This starting design is a nanobody modelled against the sulfur carrier subunit of molybdopterin synthase from a Planctomycetaceae bacterium.

Target: MVTIRLPESLAKYCGGRRDQQVGVGTVAAAIDELVDSFPDIGSRVLDESGRLRVHLMVLCNDQAVRPGDFETQELVDGDELSLLFLAGGG

Starting nanobody: EVQLQASGGGLVQAGGSLRLSCAASRSFSYGAVTGWYRQAPGKQRELVASITSDGSTNYPDSVKGRFAISRDNAENTVYLQMNSLKPEDTAVYYCNTRYGLSRSFWGQGTQVTVSS

The predicted pose of the binder on its target:
Amino acid sequence: MVTIRLPESLAKYCGGRRDQQVGVGTVAAAIDELVDSFPDIGSRVLDESGRLRVHLMVLCNDQAVRPGDFETQELVDGDELSLLFLAGGG
Amino acid sequence: EVQLQASGGGLVQAGGSLRLSCAASRSFSYGAVTGWYRQAPGKQRELVASITSDGSTNYPDSVKGRFAISRDNAENTVYLQMNSLKPEDTAVYYCNTRYGLSRSFWGQGTQVTVSS
Repeated sequence: MVTIRLPESLAKYCGGRRDQQVGVGTVAAAIDELVDSFPDIGSRVLDESGRLRVHLMVLCNDQAVRPGDFETQELVDGDELSLLFLAGGG
Repeated sequence: EVQLQASGGGLVQAGGSLRLSCAASRSFSYGAVTGWYRQAPGKQRELVASITSDGSTNYPDSVKGRFAISRDNAENTVYLQMNSLKPEDTAVYYCNTRYGLSRSFWGQGTQVTVSS
């Protein structure tokens, strides 16, 4: 299992919990499984073309994953995938 | 898993019209992108229309102005209206919906044959 850790402001879309469990696979597959399980988070993490929103970044075990690697980077049991908001000027 | 059911193909004379349907087994989620593709014998599969979750559409020049894609979210169905059909439009037509970053599902092909 892989743990997805959400920004606190998004926990309300996943039953109030910041940590969600998903199966092993690629980074993209993990995020897709999250959205599949909690459809209301979809518009908060994906844009209208299905890409990760530009104000989010993904860390695997505290290391950034580039969007170009989402479909190829494999996760293993015990990995932690963090979604973070990038700091904005506003 | 999502099932996509493509239908509406057939035999039509040049200049005629057909409407293809792609019915999904569940609602389209935010971020879903549906495309219609075609493949003629001996050719690579090519995109002929796409629609994003906000309704933006895209068409290659070969069909622009003749084909129109639309979506009915209440019926979970995407349509391809094909007008002014030409013999070169003869192909098996496939629909694809990508849900999110990597999950992509294909429908069965539906044959479109345009006679001269």

Residues are numbered sequentially along each chain, not by an antibody scheme. Every structure and binding outcome here is computed rather than measured.

The nanobody's CDR1 and CDR2 lie along the target's Leu46–Arg53 loop, while CDR3 reaches the helix bearing target Ala28, Asp32 and Asp36. Each trial modifies the incumbent, the best design so far, and is compared with it. Changes always name binder residues.

Quick check on Asp54Gln+Gly100Ala: gain, loss, or wash?

Prediction: A large loss. Asp54 in CDR2 sits against target Glu48 despite their like charges, and Gly100 in CDR3 grazes target Asp32, Leu46 and Gly50. The variant cannot be placed reliably. An added methyl may crowd that spot, but the two changes cannot be separated.

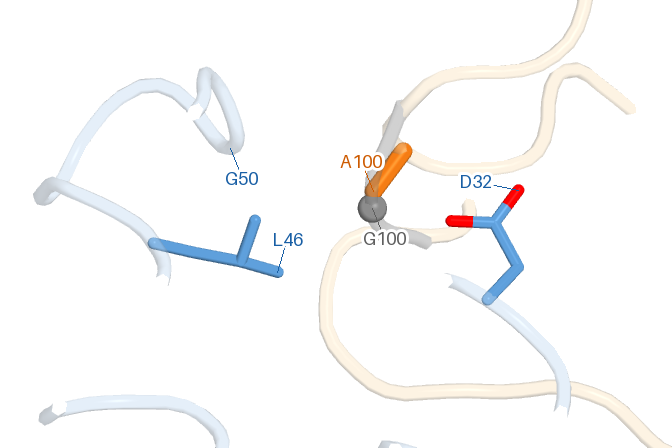
Gly100Ala beside target Asp32, Leu46 and Gly50, with the old side chain gray, the new one orange and target residues blue. Dashes in these pictures mark polar contacts in a single prediction; a bond that most other predictions lack is treated as absent in the text.

True or false: Ser102Asn+Arg103Gln changes binding very little.

Prediction: False; binding deteriorates. In the incumbent's CDR3, Ser102 hydrogen-bonds to target Asp32 and Arg103 forms a salt bridge with target Asp36. The variant's position is uncertain. Removing a positive charge beside these acids is a plausible cause, though Asn102 may contribute.

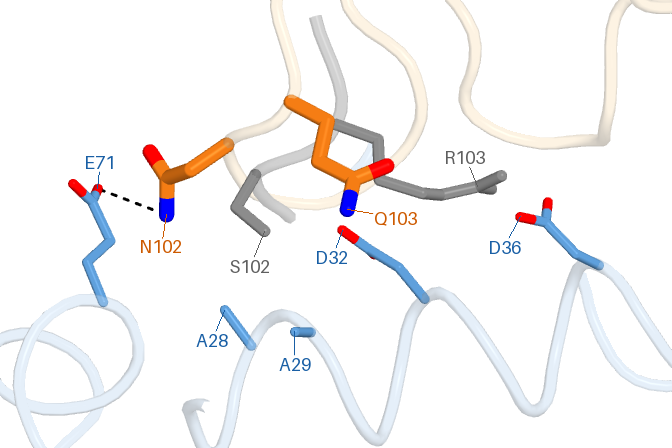
Ser102Asn+Arg103Gln near target Asp32, Asp36 and Glu71.

Does the Thr52Leu+Leu101Tyr variant bind less well than the incumbent?

Prediction: No, it binds better, and both changes carry forward. In CDR2, Leu52 rests against target Glu48 and Ser49, which threonine only brushes. In CDR3, Tyr101 keeps leucine's contacts with target Ala28, Ile31 and Arg51, gives up Leu46, reaches Phe70 and Glu71, and hydrogen-bonds to the backbone of the target's own Leu52. Both seem to fill space better, but this trial cannot divide the credit.

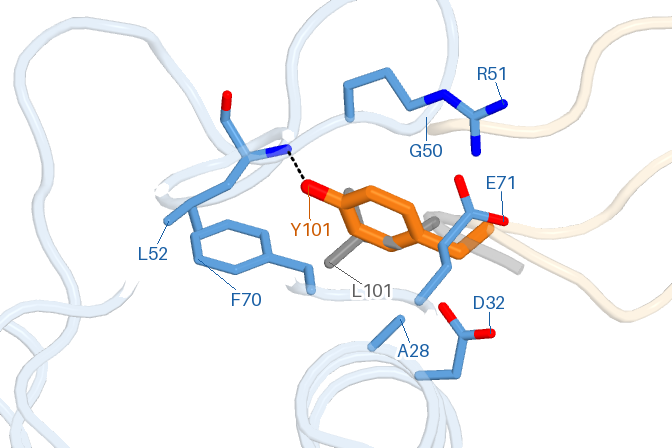
Leu101Tyr among target Ala28, Arg51, Leu52, Phe70 and Glu71.

In brief, what is the expected effect of Ser53Gly?

Prediction: It should diminish binding. Glycine preserves this CDR2 position's backbone hydrogen bond with target Glu48 but loses serine's packing against that residue. A more flexible loop may add to the cost.

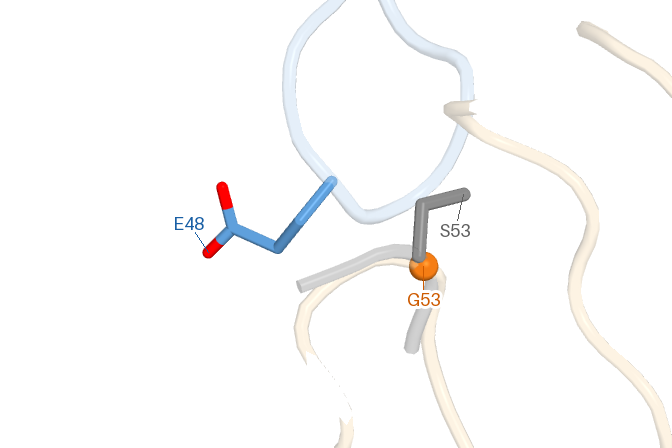
Ser53Gly beside target Glu48.

Does Ser102Gln show enhanced affinity over the incumbent?

Prediction: Yes, enhanced, and Gln102 is kept. It gives up serine's side-chain hydrogen bond to target Asp32 while retaining the backbone one. The longer side chain lies against target Ala28 and hydrogen-bonds to target Thr26, so extra reach probably outweighs the lost bond.

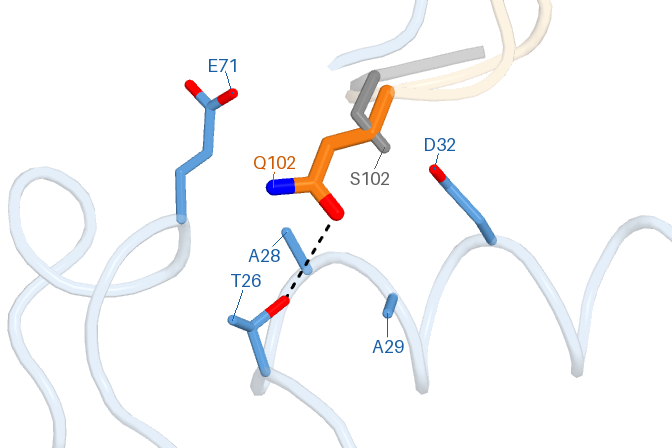
Ser102Gln near target Thr26, Ala28 and Asp32.

Does binding rise after Arg98Asn?

Prediction: No, it falls sharply, leaving no dependable binding arrangement. Arg98 in CDR3 hydrogen-bonds to the backbone of target Ser49, although it sits near the like-charged target Arg51. Asparagine removes that repulsion but may be too short to make the bond.

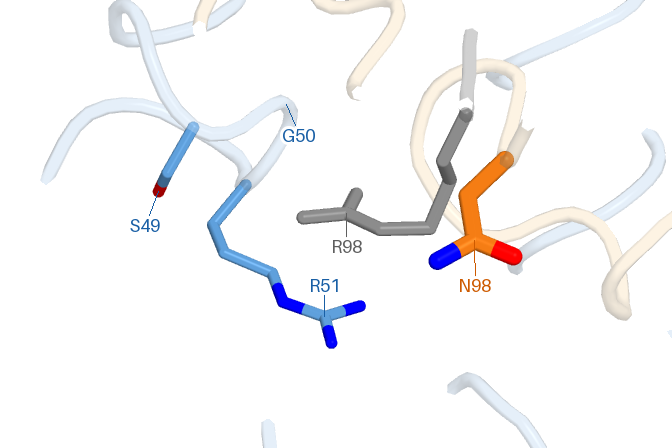
Arg98Asn near target Ser49, Gly50 and Arg51.

Is Arg103Tyr a gain, a loss, or a wash?

Prediction: A large loss. Arg103 lies against target Asp32 and pairs with Asp36, whereas the tyrosine variant has no trustworthy placement. A neutral ring cannot form that salt bridge, which suggests that charge matters here.

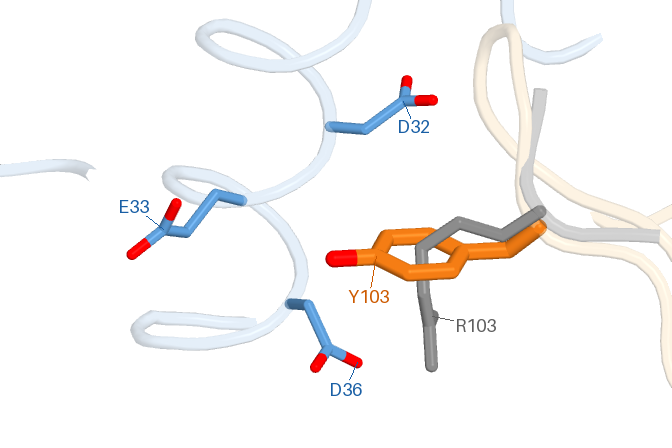
Arg103Tyr facing target Asp32, Glu33 and Asp36.

True or false: Tyr101Leu makes little difference to binding.

Prediction: False; binding deteriorates greatly. Leucine regains target Leu46 but loses target Phe70, Glu71 and the hydrogen bond to target Leu52's backbone. With binder Leu52 still present, this reversal isolates the tyrosine's value, which probably lies in its long ring and hydroxyl.

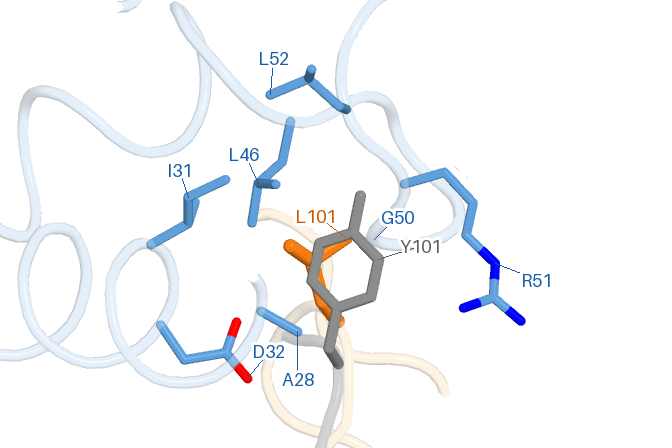
Tyr101Leu among target Ala28, Ile31, Leu46, Arg51 and Leu52.

Does Gly31Leu bind less well than the incumbent?

Prediction: Yes, less well. Gly31 in CDR1 shares a backbone hydrogen bond with target Gly50, while leucine instead meets target Pro39, Gly42 and Ser43. The nanobody shifts, breaking binder Arg26's salt bridge with target Asp36 and pulling binder Tyr30 off target Gly42 and Asp47. The original arrangement seems to lack room for leucine.

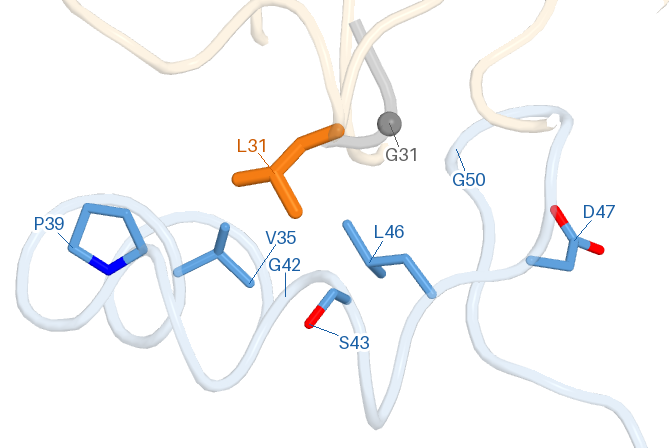
Gly31Leu near target Pro39, Gly42, Ser43 and Gly50.

What effect is expected from Leu52Val+Ser53Val?

Prediction: Binding should diminish severely. Both original residues touch target Glu48, and Ser53 also bonds to it backbone to backbone. The variant finds no convincing fit. Valines branch close to the backbone and might distort CDR2, but neither change is tested alone.

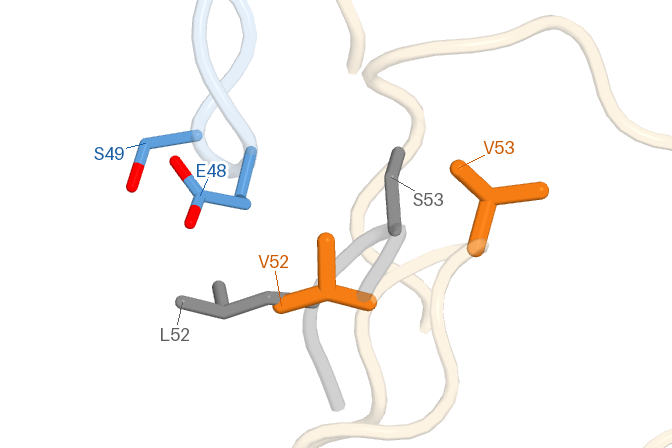
Leu52Val+Ser53Val beside target Glu48 and Ser49.

Does Gly100Thr enhance affinity?

Prediction: No, affinity is greatly diminished. Gly100 makes only glancing contact with target Asp32, Ser49 and Gly50, yet with threonine the complex cannot be modelled with confidence. Together with the earlier alanine variant, this suggests a tight space or a backbone turn that needs glycine.

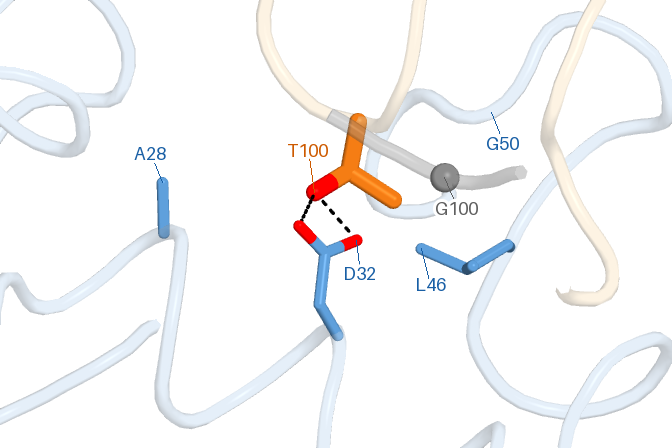
Gly100Thr near target Asp32, Leu46 and Gly50.

Does binding rise with Tyr30Trp?

Prediction: Yes, it rises, and Trp30 joins the incumbent. This CDR1 position keeps its contacts with target Gly42, Ser43, Asp47 and Glu48, adds Leu46, and now hydrogen-bonds to the backbone at Leu46 and Asp47. The broader ring apparently covers this surface better, even though binder Gly31 loses its bond to target Gly50.

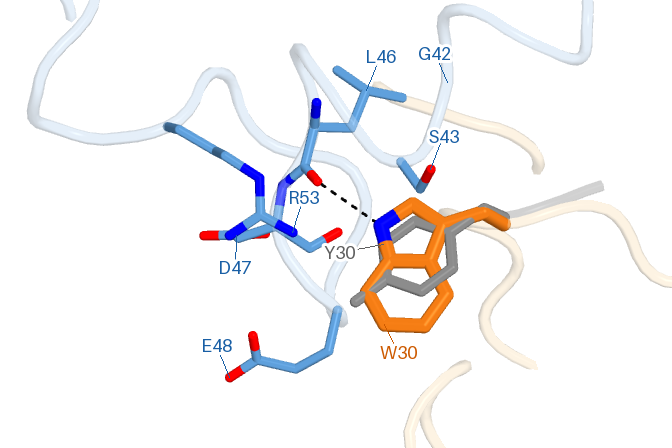
Tyr30Trp against target Gly42, Ser43, Leu46, Asp47 and Glu48.

Quick check on Arg103His: gain, loss, or wash?

Prediction: A loss. Histidine touches and hydrogen-bonds to target Asp36, but arginine's salt bridge and its contact with target Asp32 are gone. Binder Arg26 also loses its bridge to Asp36. As with tyrosine, a largely neutral ring seems a poor substitute beside these acids.

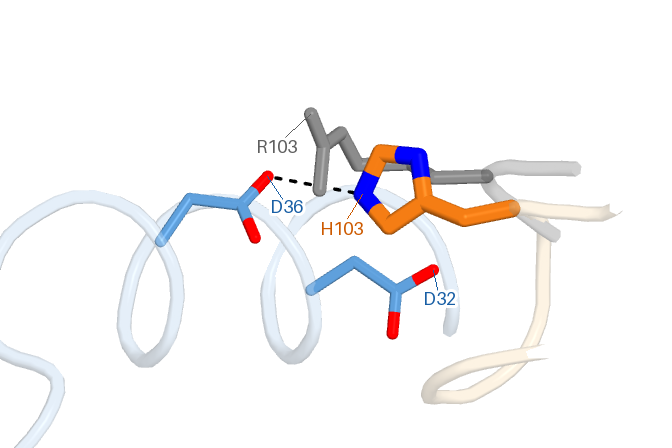
Arg103His beside target Asp32 and Asp36.

True or false: Arg26Ser leaves binding about the same.

Prediction: False; binding deteriorates badly, and the nanobody's placement becomes unreliable. Arg26 in CDR1 forms a salt bridge with target Asp36. Serine has neither the charge nor the length for this, so Asp36 appears to favor arginines from both CDR1 and CDR3.

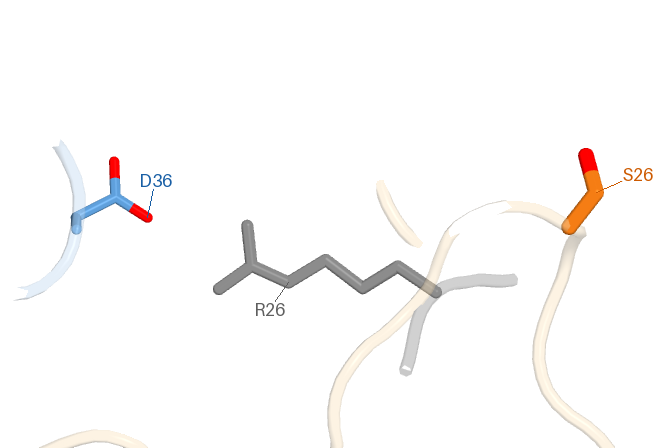
Arg26Ser near target Asp36, with the variant laid onto the earlier design's pose.

Does Arg98Glu bind less well than the incumbent?

Prediction: Yes, far less well, with no reliable docking. Glutamate might seem a good partner for target Arg51, but it cannot donate arginine's hydrogen bond to the backbone of target Ser49. Given the asparagine result, a long donor probably matters more than relieving the repulsion.

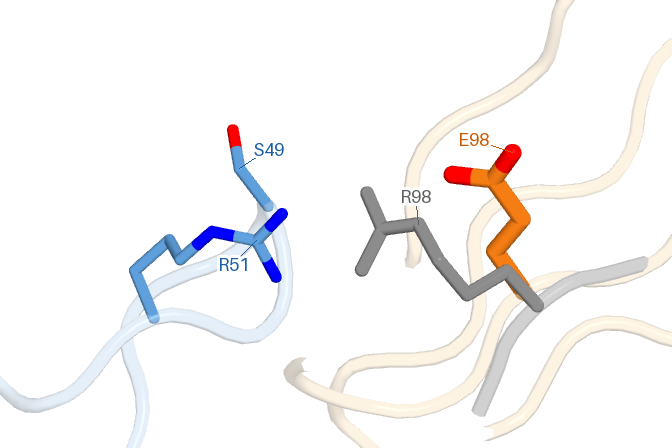
Arg98Glu near target Ser49 and Arg51.

What is Gly31Arg expected to do to binding?

Prediction: It should weaken it greatly. Gly31 now just skims target Leu46, Asp47, Ser49 and Gly50, and the arginine variant cannot be positioned with any certainty. Like leucine, arginine is probably too bulky here, despite the nearby acids.

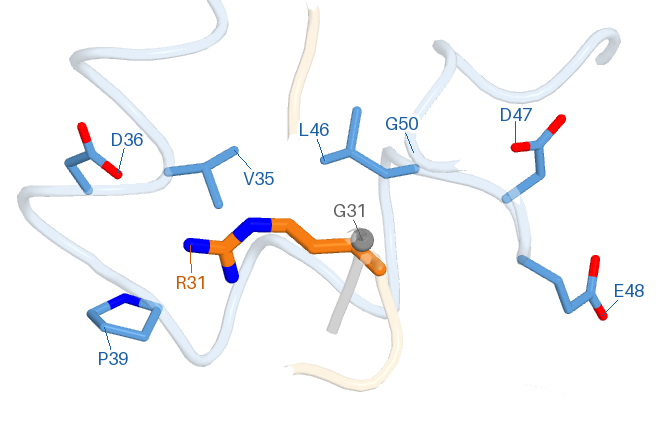
Gly31Arg near target Asp36, Leu46, Asp47 and Gly50.

Does Leu52Thr+Tyr101Leu show enhanced affinity?

Prediction: No, it is much diminished. Threonine holds on to target Glu48 but loses Ser49, while leucine again forfeits target Phe70, Glu71 and the bond to target Leu52. Tyr101Leu is already very costly alone, so the share due to position 52 remains unclear.

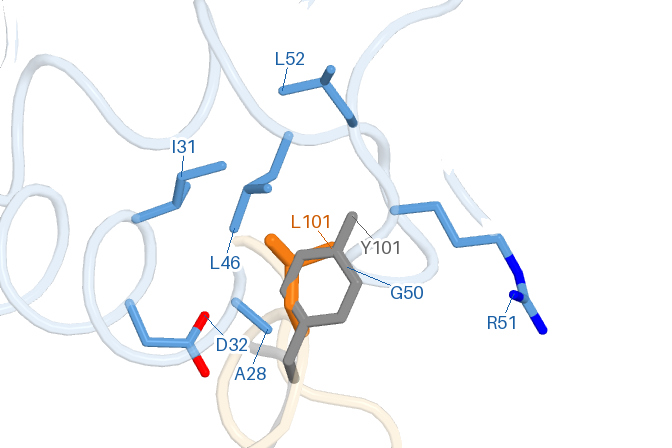
Tyr101Leu near target Ile31, Leu46, Arg51 and Leu52.

The best design overall carries Tyr30Trp+Thr52Leu+Leu101Tyr+Ser102Gln. It is predicted to bind far better than the start, with moderate confidence in its modelled interface.

Final nanobody: EVQLQASGGGLVQAGGSLRLSCAASRSFSWGAVTGWYRQAPGKQRELVASILSDGSTNYPDSVKGRFAISRDNAENTVYLQMNSLKPEDTAVYYCNTRYGYQRSFWGQGTQVTVSS

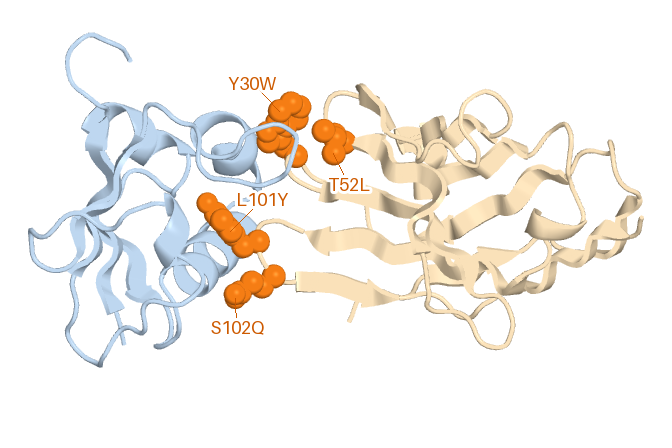
The whole final complex, with the target pale blue, the binder pale orange and side chains that differ from the start as orange spheres.

For this target, the predictions favor large aromatics with hydrogen-bond donors at two binder positions: Trp30 over the target's Gly42–Glu48 stretch, and Tyr101 reaching from target Ala28 and Ile31 to Phe70. They favor long, positive side chains at binder 26 and 103 to meet target Asp36, and Arg98 to reach the backbone of target Ser49. Gln102 suits the surface at target Ala28, and Ser53 suits target Glu48. Binder Leu52 rests on the same loop, though its separate benefit is unproven.

They disfavor adding bulk at binder Gly31 or Gly100, shrinking Tyr101 to leucine, and replacing any of those arginines, even where a like charge nearby makes a swap look attractive.